User: The target is a YlxR family protein from Coriobacteriia.

Target sequence: MSQQRKQPIRTCIACRSTSDKRKLLRIVKGTDGHIDCDATGKCAGRGAYLCPVTACFEMARKRRLLDRALKTSLNNDDYQRLQDQFKALIESEVPGLGTVN

Starting nanobody, numbered sequentially: QVQLVESGGGLVQPGGSLRLSCAASGFTTPPDAVAWFRQAPGKEREGVSWLEVPDGATTYVDSVKDRFTISRHNANNTVYLQMNMLKPEDTAIYYCAAWVRLPGTPDVLFDQYWGQGTQVTVSS

Folding the sequences together gives this model.
Amino acid sequence: MSQQRKQPIRTCIACRSTSDKRKLLRIVKGTDGHIDCDATGKCAGRGAYLCPVTACFEMARKRRLLDRALKTSLNNDDYQRLQDQFKALIESEVPGLGTVN
Amino acid sequence: QVQLVESGGGLVQPGGSLRLSCAASGFTTPPDAVAWFRQAPGKEREGVSWLEVPDGATTYVDSVKDRFTISRHNANNTVYLQMNMLKPEDTAIYYCAAWVRLPGTPDVLFDQYWGQGTQVTVSS
Repeated sequence: MSQQRKQPIRTCIACRSTSDKRKLLRIVKGTDGHIDCDATGKCAGRGAYLCPVTACFEMARKRRLLDRALKTSLNNDDYQRLQDQFKALIESEVPGLGTVN
Repeated sequence: QVQLVESGGGLVQPGGSLRLSCAASGFTTPPDAVAWFRQAPGKEREGVSWLEVPDGATTYVDSVKDRFTISRHNANNTVYLQMNMLKPEDTAIYYCAAWVRLPGTPDVLFDQYWGQGTQVTVSS
């Protein structure tokens, strides 16, 4: 009964998960209008967040959640490019392998 | 102050139905999304169903698809979960949640609100 909102937080737009232990992947509509995954978190523009798992991307794609969050229309080619980028970023996030000279 | 209060839980036999209600008060702006989550004994809380408020779009996890229906009444700010063909594995505390879009930033951020939960028990 007495729960209230405490702090604004990054939230996966698909599953609405707010786990503090998960990195969320940023997808950005850049100032040039292009829509891309943002591995750096530094790209200027309107960003939205997804859990770095395929299931959340697929939910977002099926329900057009990115179109609404980024206030734009994404076509099938946009979603295919984002899917490829998303997959590549998930695979590159193997931290133990990337830290050796 | 924002409050979400769930009701409608109870004990039901397998195959039965229940309708959960979530009464919302204290919102100064409409939520961006509302949802039902559940937590079964010994398990983590998981999402069950989501409703995107601006366009009414709904999403369900596969295990409840075609059995559960989320809906929202704008006039009384109430969110419902109609649960049909209930199974013992649906036994859980069910929580209502809402996300309010935080304005003034380029990134999509939310304030998040939770109810206290209502127990659903499906047992023969």

Reply: All structures and binding effects discussed here come from computation rather than measurement.

User: The first step is W99L/R101Y in the binder's CDR3. W99 packs on target R16, and R101 lies near the like charge of target R46. What happens?

Reply: The pair is predicted to be strongly deleterious, so the starting design remains the reference. No reliable binding pose emerges. Leucine may cover R16 less well than tryptophan, or tyrosine may fit poorly, but the effects cannot be separated.

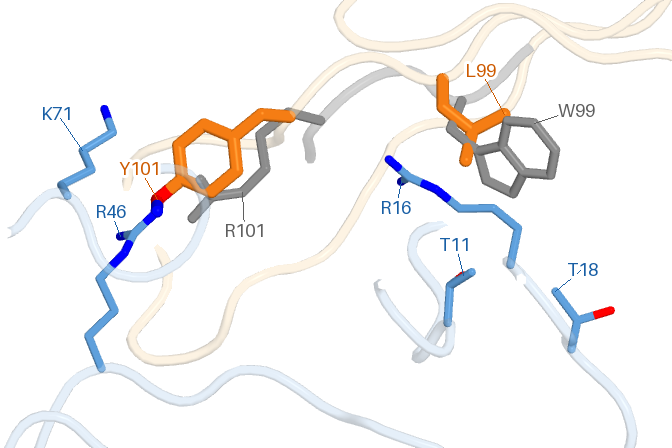
W99L/R101Y near target R16, R46 and K71, with old side chains gray, new ones orange and target residues blue. Throughout, dashed lines are the polar contacts of just the one model drawn; the discussion ignores those that don't recur across predictions.

User: What about D107Y/V108I? On the target, D107 forms a salt bridge with R26 and hydrogen bonds to Y49 and the G47 backbone. V108 pairs backbones with G47 and packs on A48 and A69.

Reply: This too is predicted to be strongly deleterious, with no dependable pose. Tyrosine cannot supply the salt bridge, and both replacements add bulk at a probably snug site.

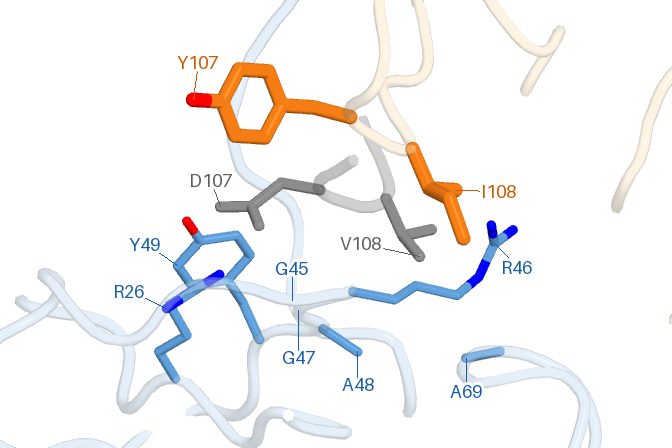
D107Y/V108I overlaid near target R26, G47, A48 and Y49.

User: D32 in CDR1 forms salt bridges with target R16 and R68. How does D32K fare?

Reply: The reversal is predicted to be strongly deleterious, and the complex cannot be placed with confidence. Lysine likely turns attraction to both arginines into repulsion.

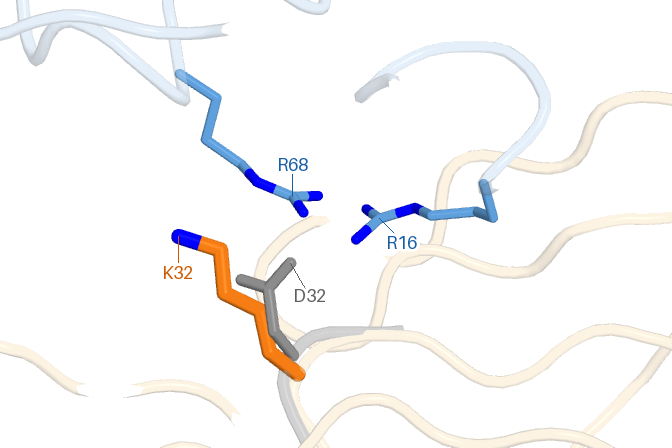
D32K overlaid near target R16 and R68.

User: P106 in CDR3 only grazes target G45, R46 and G47. What does P106D do?

Reply: It is predicted to be beneficial and becomes the reference. D106 still only grazes those residues, while binder A33 now packs on target R16 and binder R101 approaches target K71. These contacts explain little, but extra negative charge may suit this basic target.

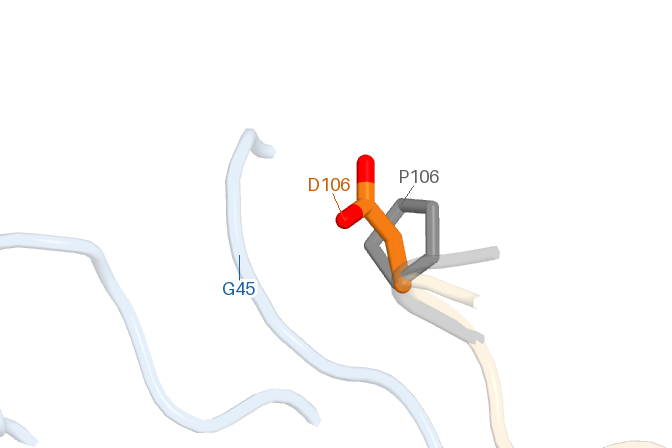
P106D beside target G45.

User: Binder R101 now sits near target R46 and K71, packs on target A69 and hydrogen bonds to its backbone. And R101K?

Reply: That mutation is predicted to be deleterious. Lysine stays near R46 but loses both A69 contacts. Binder A33 also leaves target R16, and binder T58 loses a hydrogen bond to target R63. Arginine's reach and multiple hydrogen bond donors may justify its unfavorable charge.

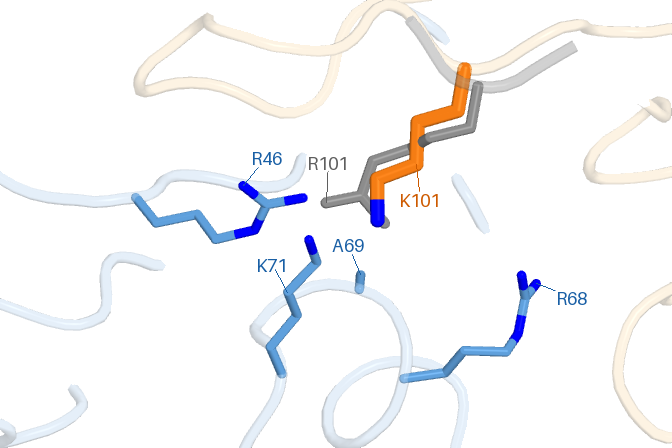
R101K near target R46, R68, A69 and K71.

User: Next is T105D/D111Y in CDR3. T105 brushes target R46, and D111 packs on target K6.

Reply: Together they are predicted to be beneficial, and both join the reference. D105 makes a backbone hydrogen bond to R46, while Y111 packs along target K6, Q7 and P8. The ring's broad surface and the acid near R46 could each contribute.

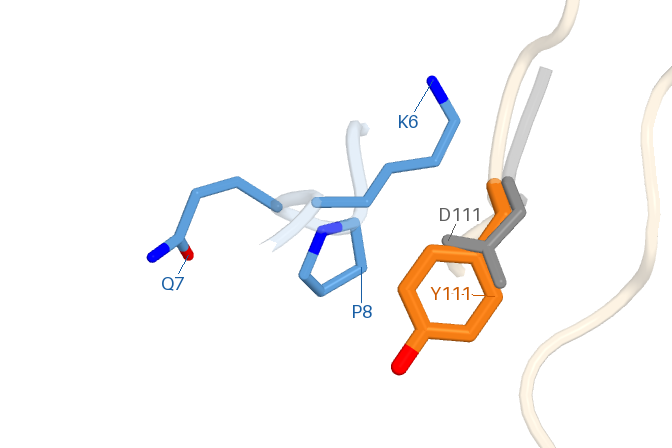
D111Y beside target K6, Q7 and P8.

User: How about L102A/Q112E? L102 packs on target P8, while Q112 packs on target I9 and makes a backbone hydrogen bond to target K6.

Reply: The prediction is beneficial, and both mutations are carried forward. Their contacts persist, and binder V108 adds packing on target R46. Glutamate may add attraction while preserving glutamine's shape, though neither mutation can be credited alone.

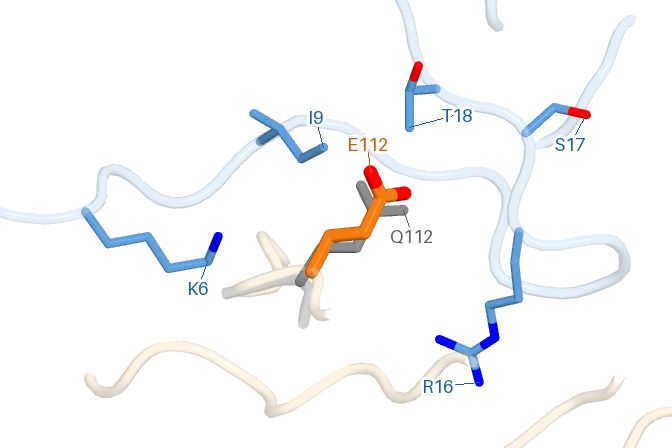
Q112E near target K6, I9 and R16.

User: What follows from V108I/E112K? V108 packs on target R46, A48 and A69 and pairs backbones with G47. E112 contacts target K6 and I9.

Reply: A strongly deleterious effect is predicted. K112 keeps those contacts, but I108 loses A48. Binder R101 lets go of target R68 and A69, although binder W99 gains packing on target T11. Crowding by isoleucine or repulsion from lysine could be responsible.

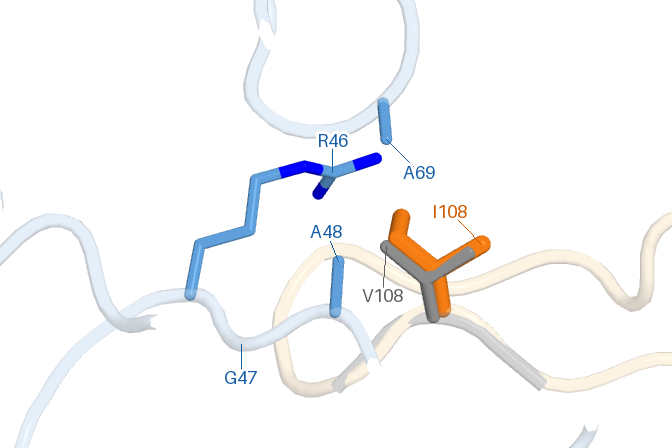
V108I among target R46, G47, A48 and A69.

User: Now A57G/G104D. A57 in CDR2 packs on target R63, and G104 in CDR3 makes a backbone hydrogen bond to target R46.

Reply: The pair is predicted to be neutral, so the reference stays. G57 hardly reaches R63, and D104 has no lasting target contact. The original contacts may be dispensable, or the added charge may offset their loss.

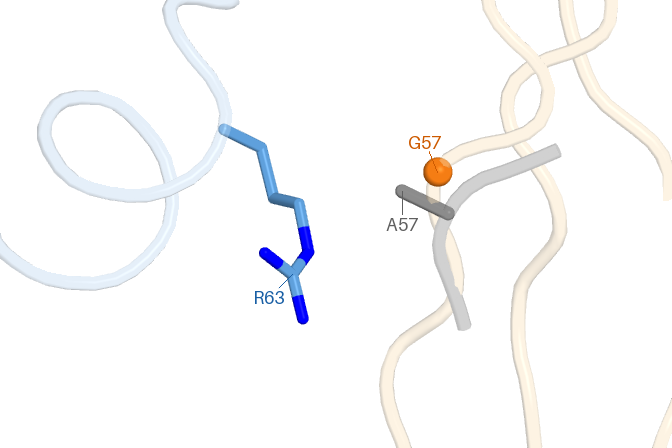
A57G beside target R63.

User: And A57G alone, removing the methyl group that rests on target R63?

Reply: It is also predicted to be neutral and is not kept. Glycine again only skims R63. This suggests that the packing matters little, and that G104D had little net effect in the pair.

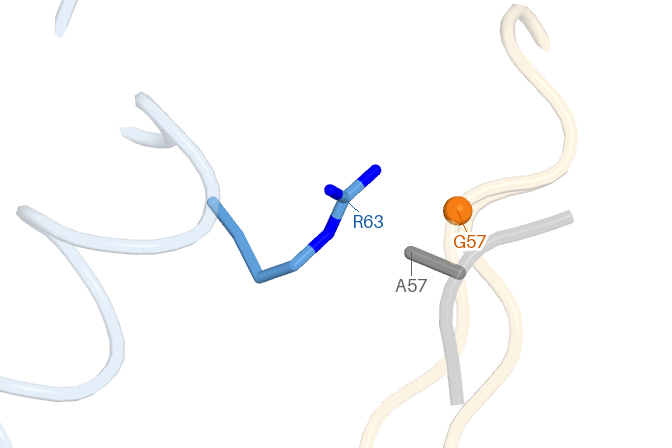
A57G as a single mutation beside target R63.

User: D55 in CDR2 initially formed a salt bridge with target R68, but only grazes it in the reference. What does D55N do?

Reply: It is predicted to be strongly deleterious. N55 makes no steady contact, the pose shifts, and binder R101 loses its hold on target R68 and A69. Since asparagine is similar in size, the charge probably matters even without close contact.

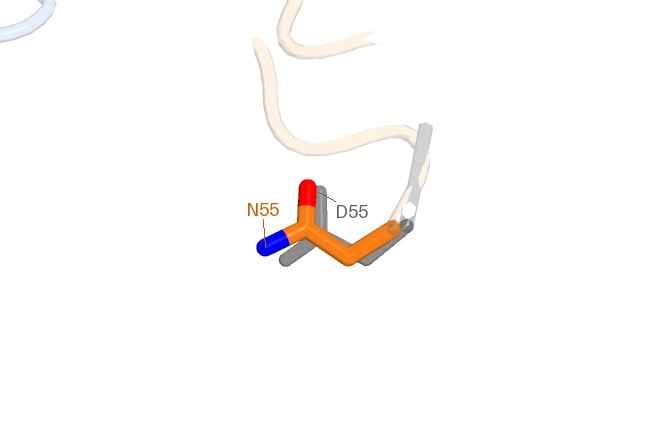
D55N in an overlay, with no target residue close enough to be drawn.

User: Consider L109D/Y111D. L109 packs on target P8, I9 and R10, and Y111 on target K6, Q7 and P8.

Reply: The result is predicted to be strongly deleterious, and no credible pose is found. Aspartates probably cannot replace the packing of two larger side chains, even beside basic residues. Negative charge seems useful only in the right places.

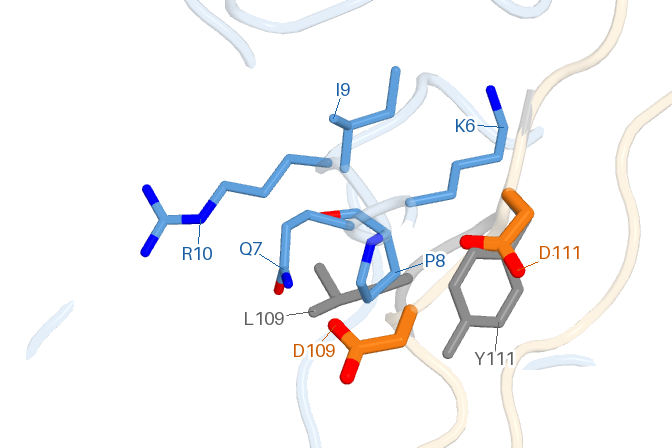
L109D/Y111D overlaid along target K6 through R10.

User: A33 in CDR1 is barely in contact with target R16. What about A33V?

Reply: This is predicted to be neutral, leaving the reference unchanged. Valine packs on R16, but binder E52 loses its salt bridge to that arginine, so gain and loss may cancel.

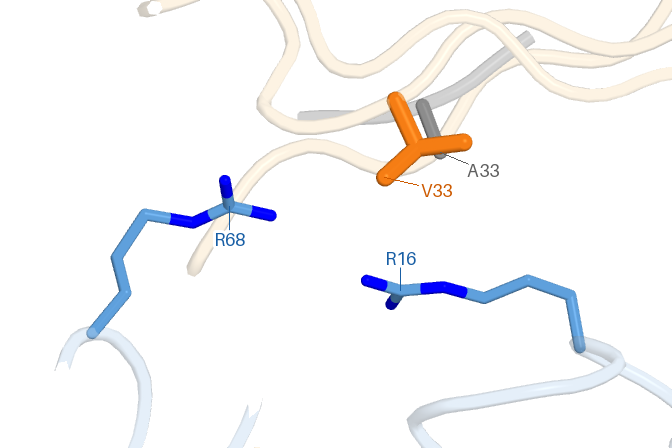
A33V near target R16 and R68.

User: How does Y111F/E112D fare? Y111 lies along target K6, Q7 and P8, and E112 contacts target K6 and I9.

Reply: The pair is predicted to be strongly deleterious. The pose shifts, leaving F111 grazing target R16 and D112 grazing target R63 and L65. Binder D32 loses its salt bridge to R16, and binder W50 leaves target C15. Either the missing hydroxyl or the shorter acid might unsettle CDR3.

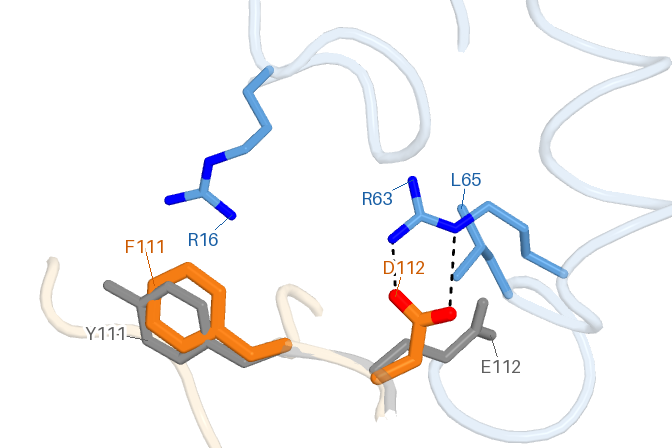
Y111F/E112D in an overlay with target R16, R63 and L65.

User: In CDR2, P54 packs on target R68 and T59 on target M59. What happens with P54Y/T59F?

Reply: They are predicted to be strongly deleterious, with no trustworthy pose. Two aromatic rings may be too bulky here, and losing proline may loosen the loop.

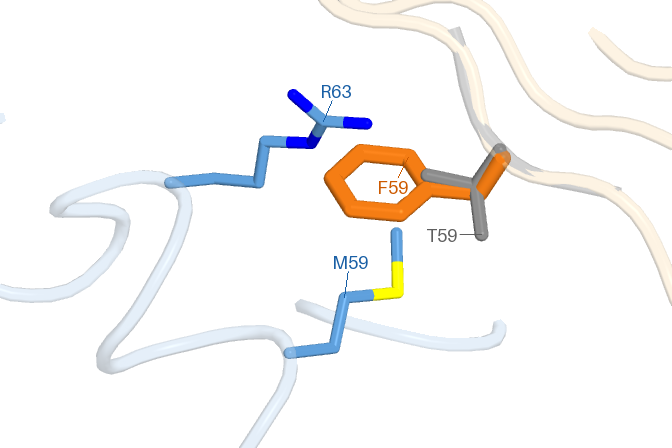
T59F overlaid near target M59 and R63.

User: And G104L/Y111P? G104 has its backbone hydrogen bond to target R46, and Y111 covers target K6, Q7 and P8.

Reply: This step is predicted to be strongly deleterious and gives no convincing pose. Proline removes the ring and constrains the backbone. Position 104 tolerated aspartate, which makes Y111P the likelier cause, though leucine is not tested alone.

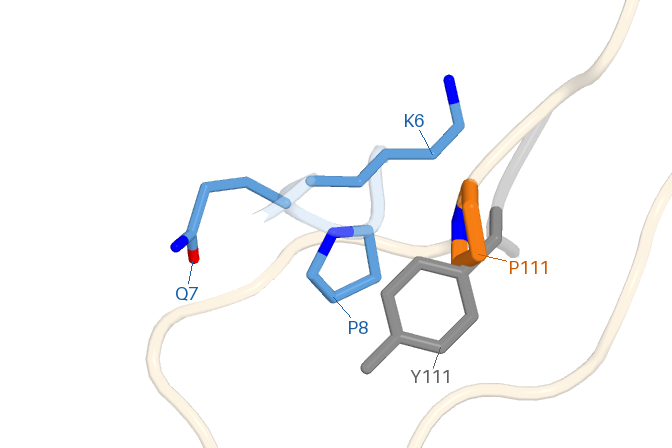
Y111P overlaid near target K6, Q7 and P8.

User: What does Y111H do to that same packing on target K6, Q7 and P8?

Reply: It is predicted to be deleterious. Histidine keeps P8 and hydrogen bonds to the K6 backbone, but loses Q7. Binder E112 loses its hydrogen bond to K6, and binder Y113 its packing there. The smaller ring probably supports this stretch less well.

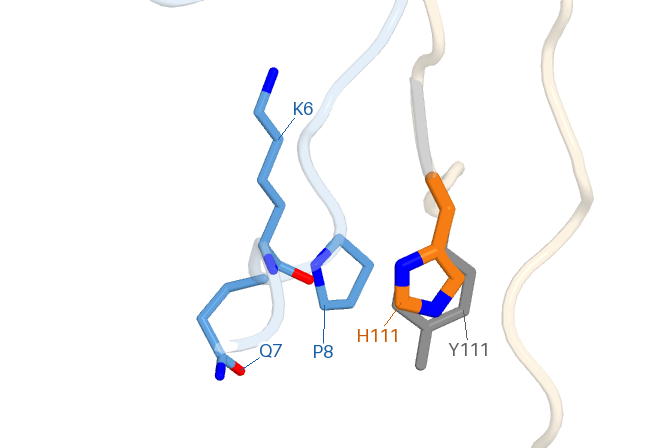
Y111H beside target K6, Q7 and P8.

User: How about P54L, replacing the proline that rests on target R68?

Reply: The prediction is deleterious. Leucine still packs on R68, but binder R101 loses its hydrogen bond to the R68 backbone and its packing on target A69. Proline's compact, rigid ring may help keep these neighbors aligned.

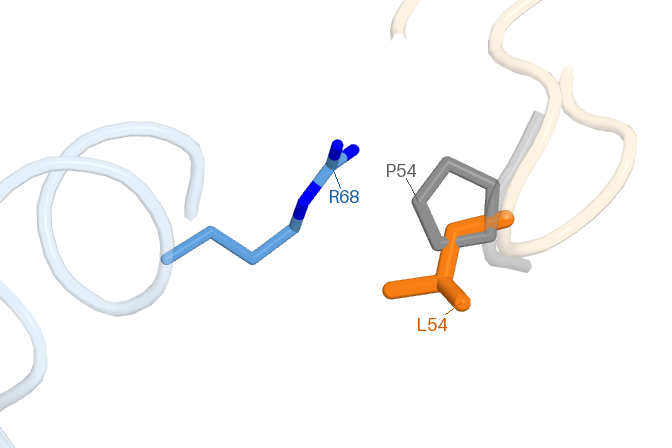
P54L beside target R68.

User: What about E112D alone? E112 has its backbone hydrogen bond to target K6 and packs on target I9.

Reply: It is predicted to be strongly deleterious. The binder adopts a different pose, where D112 packs on target R63 and forms a salt bridge with it. The charge is unchanged, so length or backbone preference probably matters. This mutation could by itself account for the Y111F/E112D result.

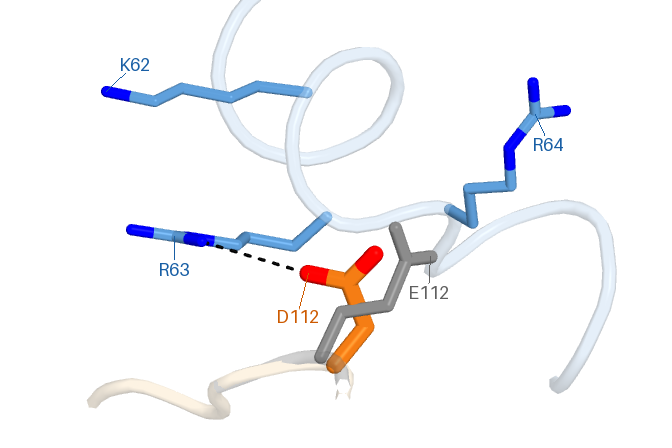
E112D in an overlay with target K62, R63 and R64.

User: Which design comes out best, and what does this target want?

Reply: The best carries L102A/T105D/P106D/D111Y/Q112E, all in CDR3. It is predicted to bind far better than the start, with a confidently modelled interface.

Final sequence: QVQLVESGGGLVQPGGSLRLSCAASGFTTPPDAVAWFRQAPGKEREGVSWLEVPDGATTYVDSVKDRFTISRHNANNTVYLQMNMLKPEDTAIYYCAAWVRAPGDDDVLFYEYWGQGTQVTVSS

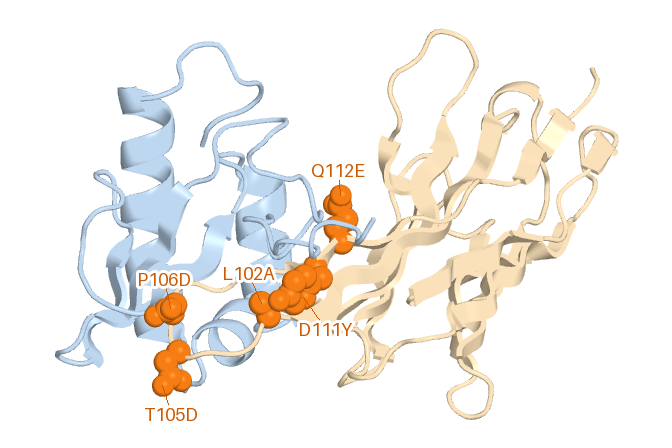
The final complex, with the target pale blue, the binder pale orange and side chains that differ from the start as orange spheres.

The predictions favor well-placed acids against this basic target. Binder D32 and E52 pair with target R16 and R68, and binder D107 with target R26. Aspartate is also favored at binder positions 55 and 106 despite little direct contact, and possibly at 105.

They also favor close packing along CDR3. Binder W99 rests on target R16, and binder V108 fits against target A48 and A69. Binder L109, F110 and Y111 cover much of target K6 to I13 with large hydrophobic or aromatic side chains. The binder appears to need arginine at 101 to reach the target backbone, and a side chain of glutamate's length at 112. In CDR2, W50 holds target C15 and a compact proline suits position 54, while binder positions 33 and 57 tolerate small changes.

The predictions argue against reversing the charge at 32, neutralizing 55, enlarging 54, shrinking the ring at 111 or shortening 112. Extra bulk at 107 and 108 and an acid at 109 also look unfavorable, though that evidence comes only from paired mutations.